Minibinder trials against a general stress protein

Target, the FMN-binding split barrel domain-containing general stress protein from Pseudomonadota: MPDHTPAHETLWKLIKDIRFGMLVHRTASGMLHAHPLTTQNRGIDEGADLYFFISQSSELHERLLADGEVNVSYADPGDDSYVSLSGQARFLDEPARKEALWSSMAKAWFPGGPTDPDLALLAVRIRHAEYWDVKESKMVQLFKMAKAAVTGEPPRQLGEHQELTLP

Starting binder, 71 residues: QRLSREERRQAFRKLYSGMMALNAAGAGIFDLSEEEADLLRAVVQAAKRGDASFYELFDQFMERMRRRAAQ

The site on the target combines strand residues F20, M22, P36 and T38, helical residues D17 and I18, loop residues R19 and P111, and a helical patch of S104, M105, A108 and W109. Every structure and binding outcome below comes from computational prediction, and none is measured.

From the binder's first helix, L15 rests on target W109, Y16 on P36, M19 on M105, and M20 and N23 on F20. In the following loop, I29 meets F20 and F30 meets R19, T38 and M105. The second helix gathers L40, R41, V44 and Q45 around target A108. Each trial applies one or more swaps to the parent, the best design so far, and is compared with it.

Trial 1. The F30M/L40V variant is predicted to bind the target less tightly than the parent. In the parent, loop residue F30 lies against target R19, T38 and M105, and L40 in the second helix covers A108. The variant has no reliable pose, so its contacts cannot be read. Methionine trades a ring for a flexible chain and valine has less reach than leucine, but either swap could be responsible. Neither is kept.

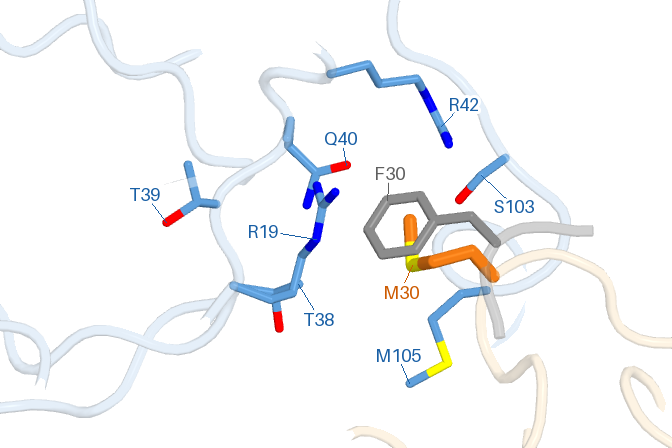
F30M near target R19, T38 and M105, with the old side chain in gray, the new one in orange and target residues in blue. Throughout, dashed lines are the polar contacts of just the one model drawn; the text follows the consensus of the predictions, so the two can differ.

Trial 2. Computed for F30S/K48V: much weaker binding to the target. Serine removes the ring at position 30, while valine replaces a second-helix lysine that only grazes target W109. The model cannot place this variant with confidence, and the pair alone does not show which swap matters. The parent stands.

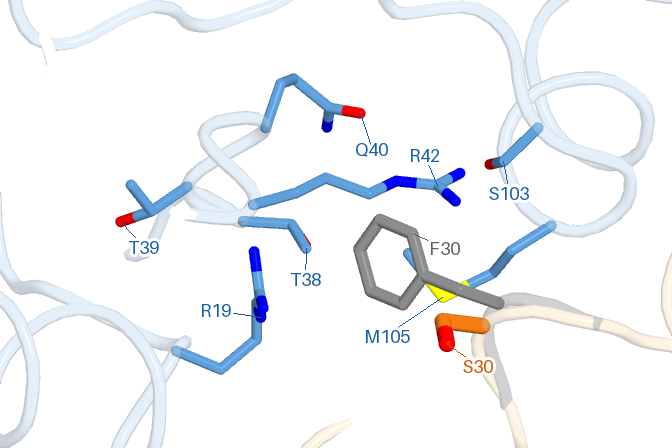
F30S, laid onto the parent's pose, near target R19, T38 and M105.

Trial 3. With V44F in place, the binder is expected to bind the target far worse. V44 sits on the second helix against target A108 and W109, and no dependable pose emerges once it is replaced. Phenylalanine is also hydrophobic but much larger, so the likely problem is a lack of room where the two helices meet. Valine stays.

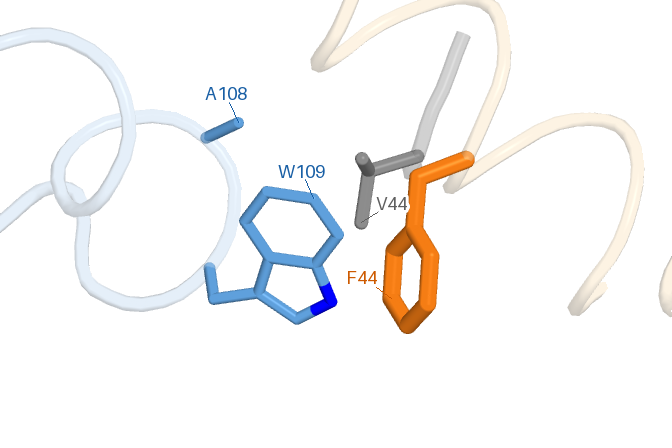
V44F beside target A108 and W109.

Trial 4. The complex with the M19Y variant is predicted to be less tight than the parent's. M19 extends from the first helix onto target M105, while the tyrosine variant has no well-defined placement. A methionine can bend to fit a nonpolar surface, and a rigid ring with a polar tip probably fits this one less well. The swap is dropped.

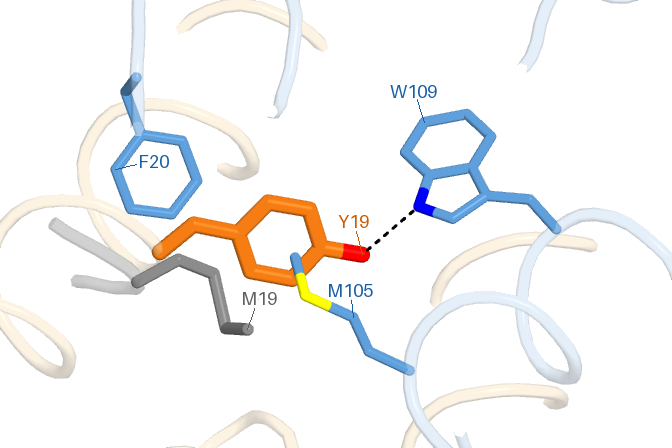
M19Y among target F20, M105 and W109.

Trial 5. Computed for L15K: far weaker binding. L15, in the first helix, lies against the indole of target W109, and with lysine the pose becomes uncertain. Lysine can sometimes pair with an aromatic ring, but here it plausibly brings a charge into a spot that suits nonpolar packing. Leucine is retained.

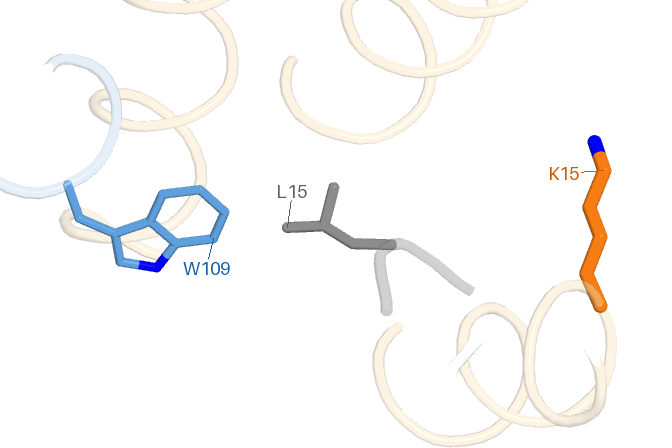
L15K, laid onto the parent's pose, next to target W109.

Trial 6. With K48V alone, predicted binding is far worse, and the variant has no trustworthy pose. The light touch of K48 on target W109 does not explain so large a loss. Valine's shorter reach, missing charge or poorer fit in a helix might each contribute. This swap is enough to account for the outcome of trial 2, which therefore says little about serine at position 30. K48 stays.

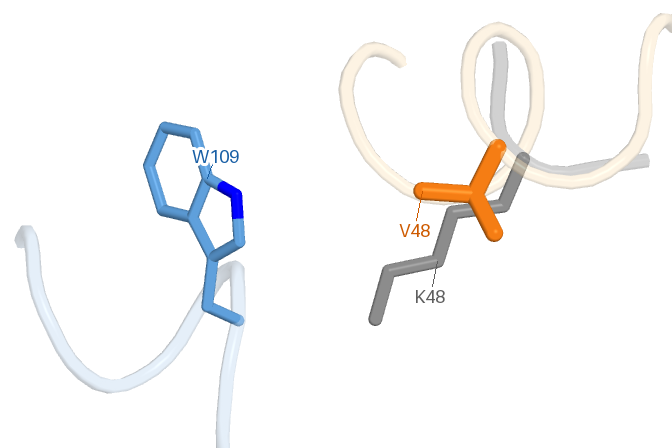
K48V, laid onto the parent's pose, next to target W109.

Trial 7. The D31E/Q45M variant is predicted to bind about as tightly as the parent. Loop residue D31 has no lasting contact with the target, and the longer glutamate just brushes S104. In the second helix, Q45 hydrogen bonds to the backbone of target A108, whereas methionine holds no contact. The backbone of binder F30 also gains a hydrogen bond to S104. These changes may offset one another, or each may matter little. The parent is unchanged.

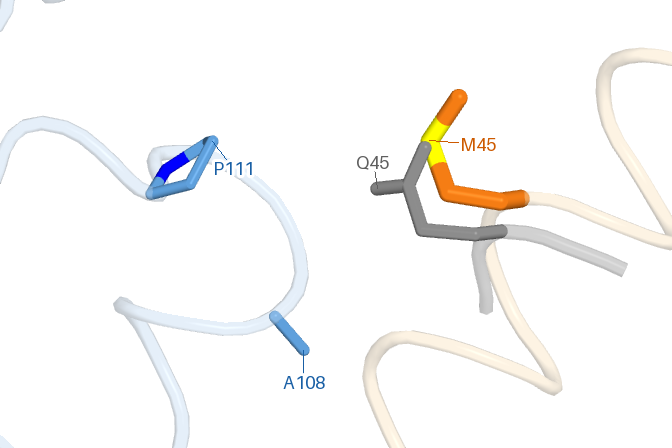
Q45M near target A108 and P111.

Trial 8. Computed for N23Y: weaker binding to the target. N23, in the first helix, hydrogen bonds to the backbone of target I18 and lies against F20. The tyrosine variant cannot be positioned reliably. A short amide suits a nearby backbone group, and tyrosine probably puts its hydroxyl too far out to make the same bond while crowding the space beside F20. Asparagine remains.

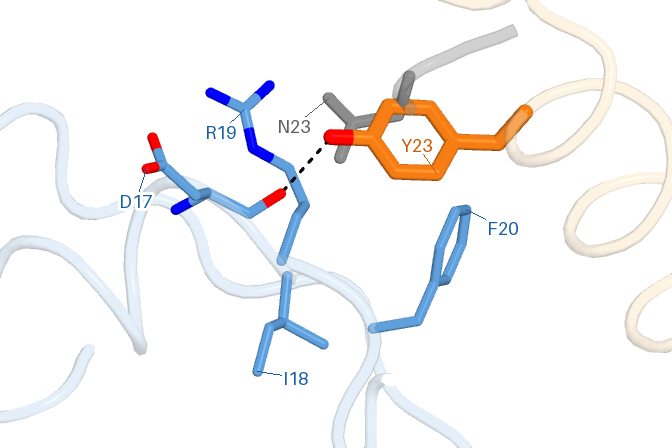
N23Y beside target D17, I18, R19 and F20.

Trial 9. With D31E alone, the binder is expected to bind about the same. Neither acid keeps a contact with the target from this loop position, so the extra methylene seems to offer nothing. Read alongside trial 7, this suggests that Q45M is also close to neutral and that the Q45 hydrogen bond is dispensable. D31E is not adopted.

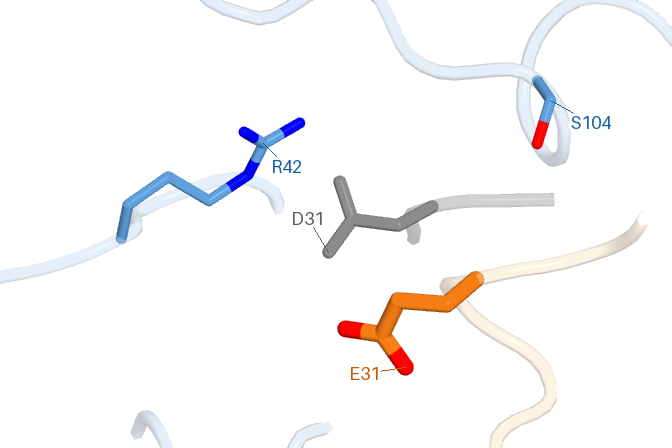
D31E near target R42 and S104.

Trial 10. The M19I variant is predicted to bind less tightly than the parent. Methionine reaches target M105, while isoleucine leaves the model without a settled pose. Since both an aromatic ring and a branched aliphatic chain fall short here, hydrophobicity alone seems insufficient. The position probably needs methionine's slender, flexible shape, and M19 is kept.

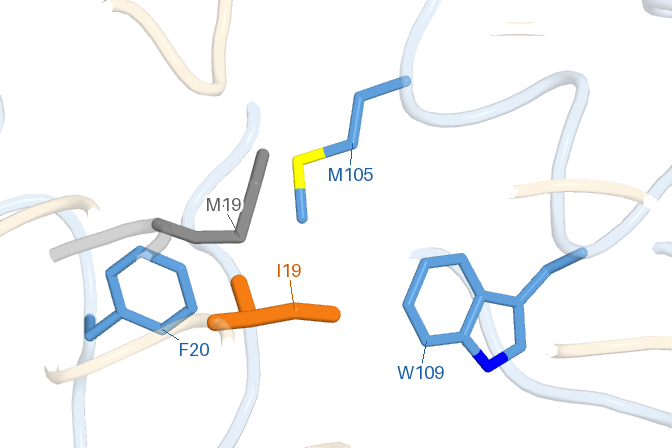
M19I among target F20, M105 and W109.

Trial 11. Computed for F30D: tighter binding to the target. The phenylalanine's packing against target R19, T38 and M105 gives way to a salt bridge between aspartate and R19. At this loop position, matching the arginine's charge appears to be worth more than covering it with a ring. Neither methionine nor serine could supply that charge, although both were tried only alongside other swaps. F30D enters the parent.

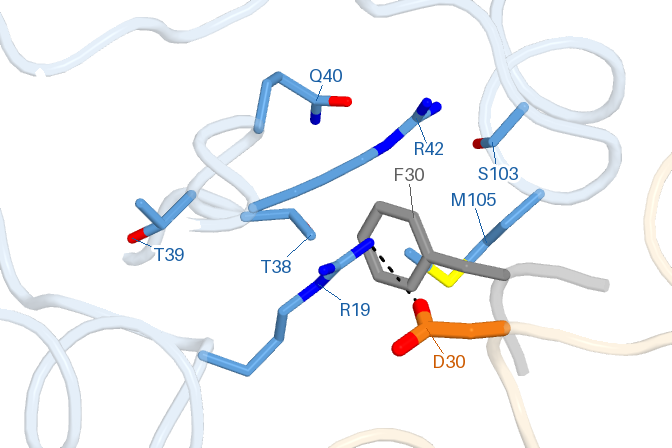
F30D near target R19, T38 and M105.

Trial 12. With A37N/R41A in place, the binder is predicted to bind the target better. Both positions lie in the second helix. A37 hardly reaches target S104, whereas asparagine rests against it and forms a hydrogen bond. R41 holds a positive charge close to target K107, and alanine removes that charge while still packing against A108. The new bond, relief from repulsion, or both could explain the gain. Both swaps are carried forward.

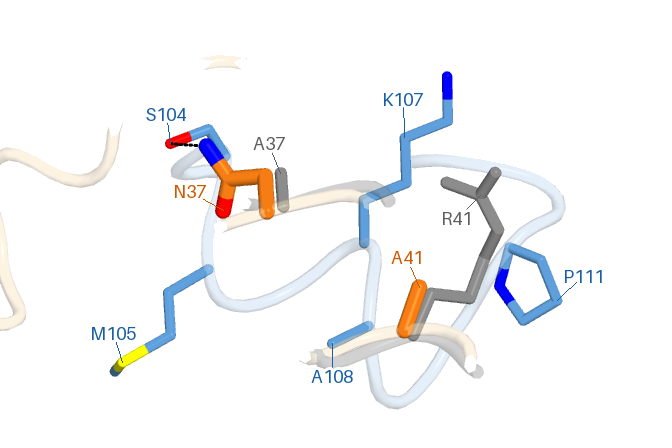
A37N/R41A facing target S104, K107 and A108.

Trial 13. The complex with the N37G variant is predicted to be about as tight as the parent's. Glycine gives up both the hydrogen bond and the packing against target S104, at no clear cost. This suggests that the asparagine contributes little and that the gain in trial 12 comes mainly from R41A, probably through removal of the charge near K107. The parent keeps N37.

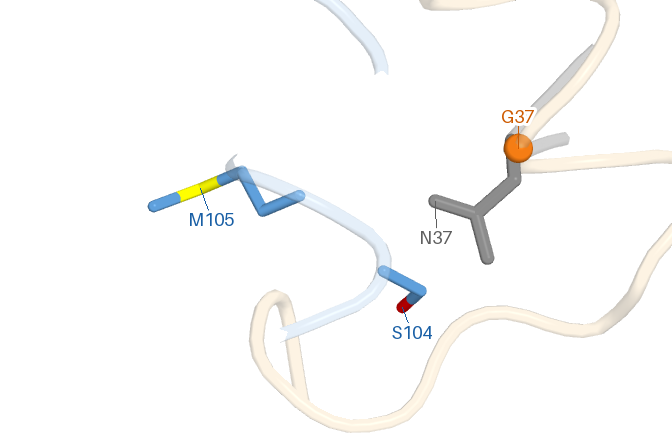
N37G near target S104 and M105.

Trial 14. Computed for M20Y: essentially unaltered binding. From the first helix, both methionine and tyrosine lie against target F20, and the tyrosine also hydrogen bonds to the backbone of A75. The extra bond brings no evident benefit, perhaps because it only replaces bonds to water. Unlike its neighbor at 19, position 20 seems to have room for a ring. M20 stays.

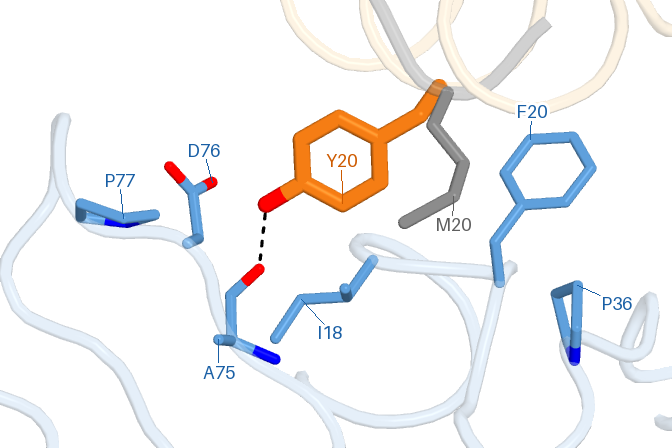
M20Y near target F20 and A75.

Trial 15. With L32M in place, the binder is expected to bind the target better. L32 in the loop makes no persistent contact, while the longer, unbranched methionine reaches target M105. That added nonpolar packing is the likely source of the gain. Binder N37 loses its hydrogen bond to S104 at the same time, another sign that this bond matters little. L32M joins the parent.

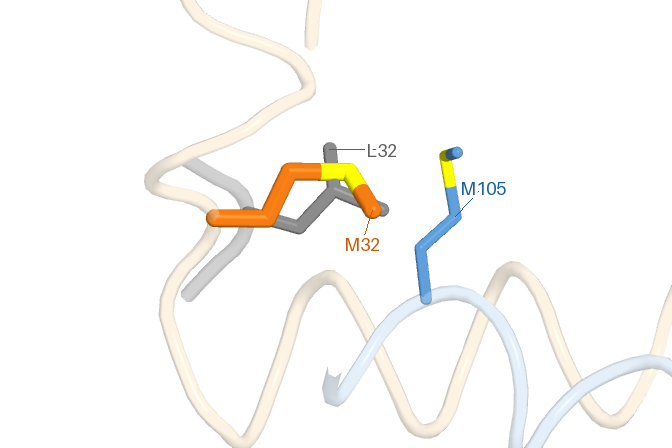
L32M next to target M105.

Trial 16. The I29L variant is predicted to bind more tightly than the parent. Isoleucine at this loop position touches target F20, and leucine lies against both F20 and R19. Binder N23 also gains a hydrogen bond and packing with R19. Moving the branch one carbon farther from the backbone plausibly lets the loop and first helix fit more closely around the arginine. I29L is carried forward.

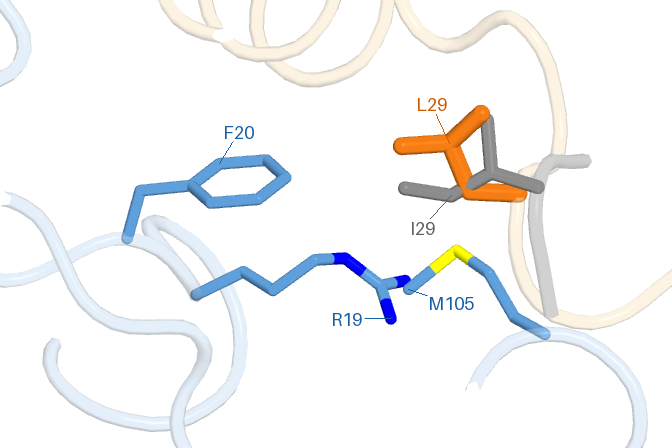
I29L beside target R19, F20 and M105.

Trial 17. Computed for Y16R/M19L: much weaker binding to the target. Both swaps are in the first helix. Arginine still meets target P36, but without the flat aromatic face that tyrosine offers a proline. M19, which in the current parent lies against target F20 and W109, becomes a leucine against M105 and W109. Binder N37 regains its hydrogen bond to S104. Losing the F20 contact would fit the other setbacks at position 19, but the effects of the two swaps cannot be separated. Neither is kept.

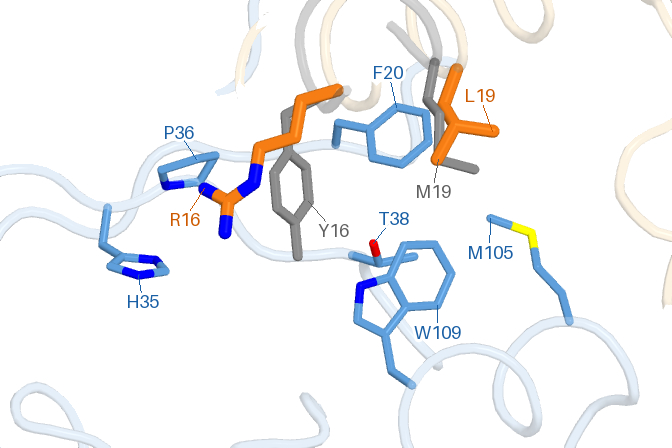
Y16R/M19L near target F20, P36, M105 and W109.

The best design is the parent established in trial 16. It carries I29L, F30D, L32M, A37N and R41A, and its predicted binding is far better than the starting binder's, with a confidently modelled interface.

Final binder: QRLSREERRQAFRKLYSGMMALNAAGAGLDDMSEEENDLLAAVVQAAKRGDASFYELFDQFMERMRRRAAQ

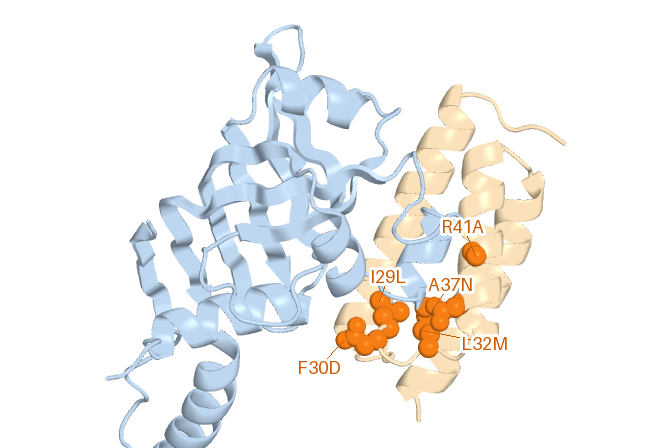
The whole final complex, with the target in pale blue, the binder in pale orange and the side chains that differ from the start as orange spheres.

On this target, the predictions favor a binder that surrounds R19 and F20 with a mix of polar and nonpolar groups. An aspartate at binder position 30 pairs with R19, and a leucine at 29 covers both residues. A small amide at 23 hydrogen bonds to R19 and to the backbone of D17 and I18. Position 19 favors flexible methionine against F20 and W109, while 20 accepts methionine or tyrosine. Y16 covers target P36 and is not tested on its own.

At the target's helical patch, the predictions favor closely fitted aliphatic side chains: binder L40 against M105, A108 and W109, a compact valine at 44, and a small, uncharged alanine at 41. Lysine is favored at 48, where it hydrogen bonds to the W109 backbone in the final model. Leucine at 15 and methionine at 32 are also preferred, although neither is among that model's main contacts. Positions 31, 37 and 45 appear tolerant of the swaps tried, and a side-chain hydrogen bond to S104 or A75 does little for predicted binding. The predictions argue against positive charge near target K107 or at binder position 15, aromatic bulk at 23 or 44, rings or branched chains at 19, and valine at 48.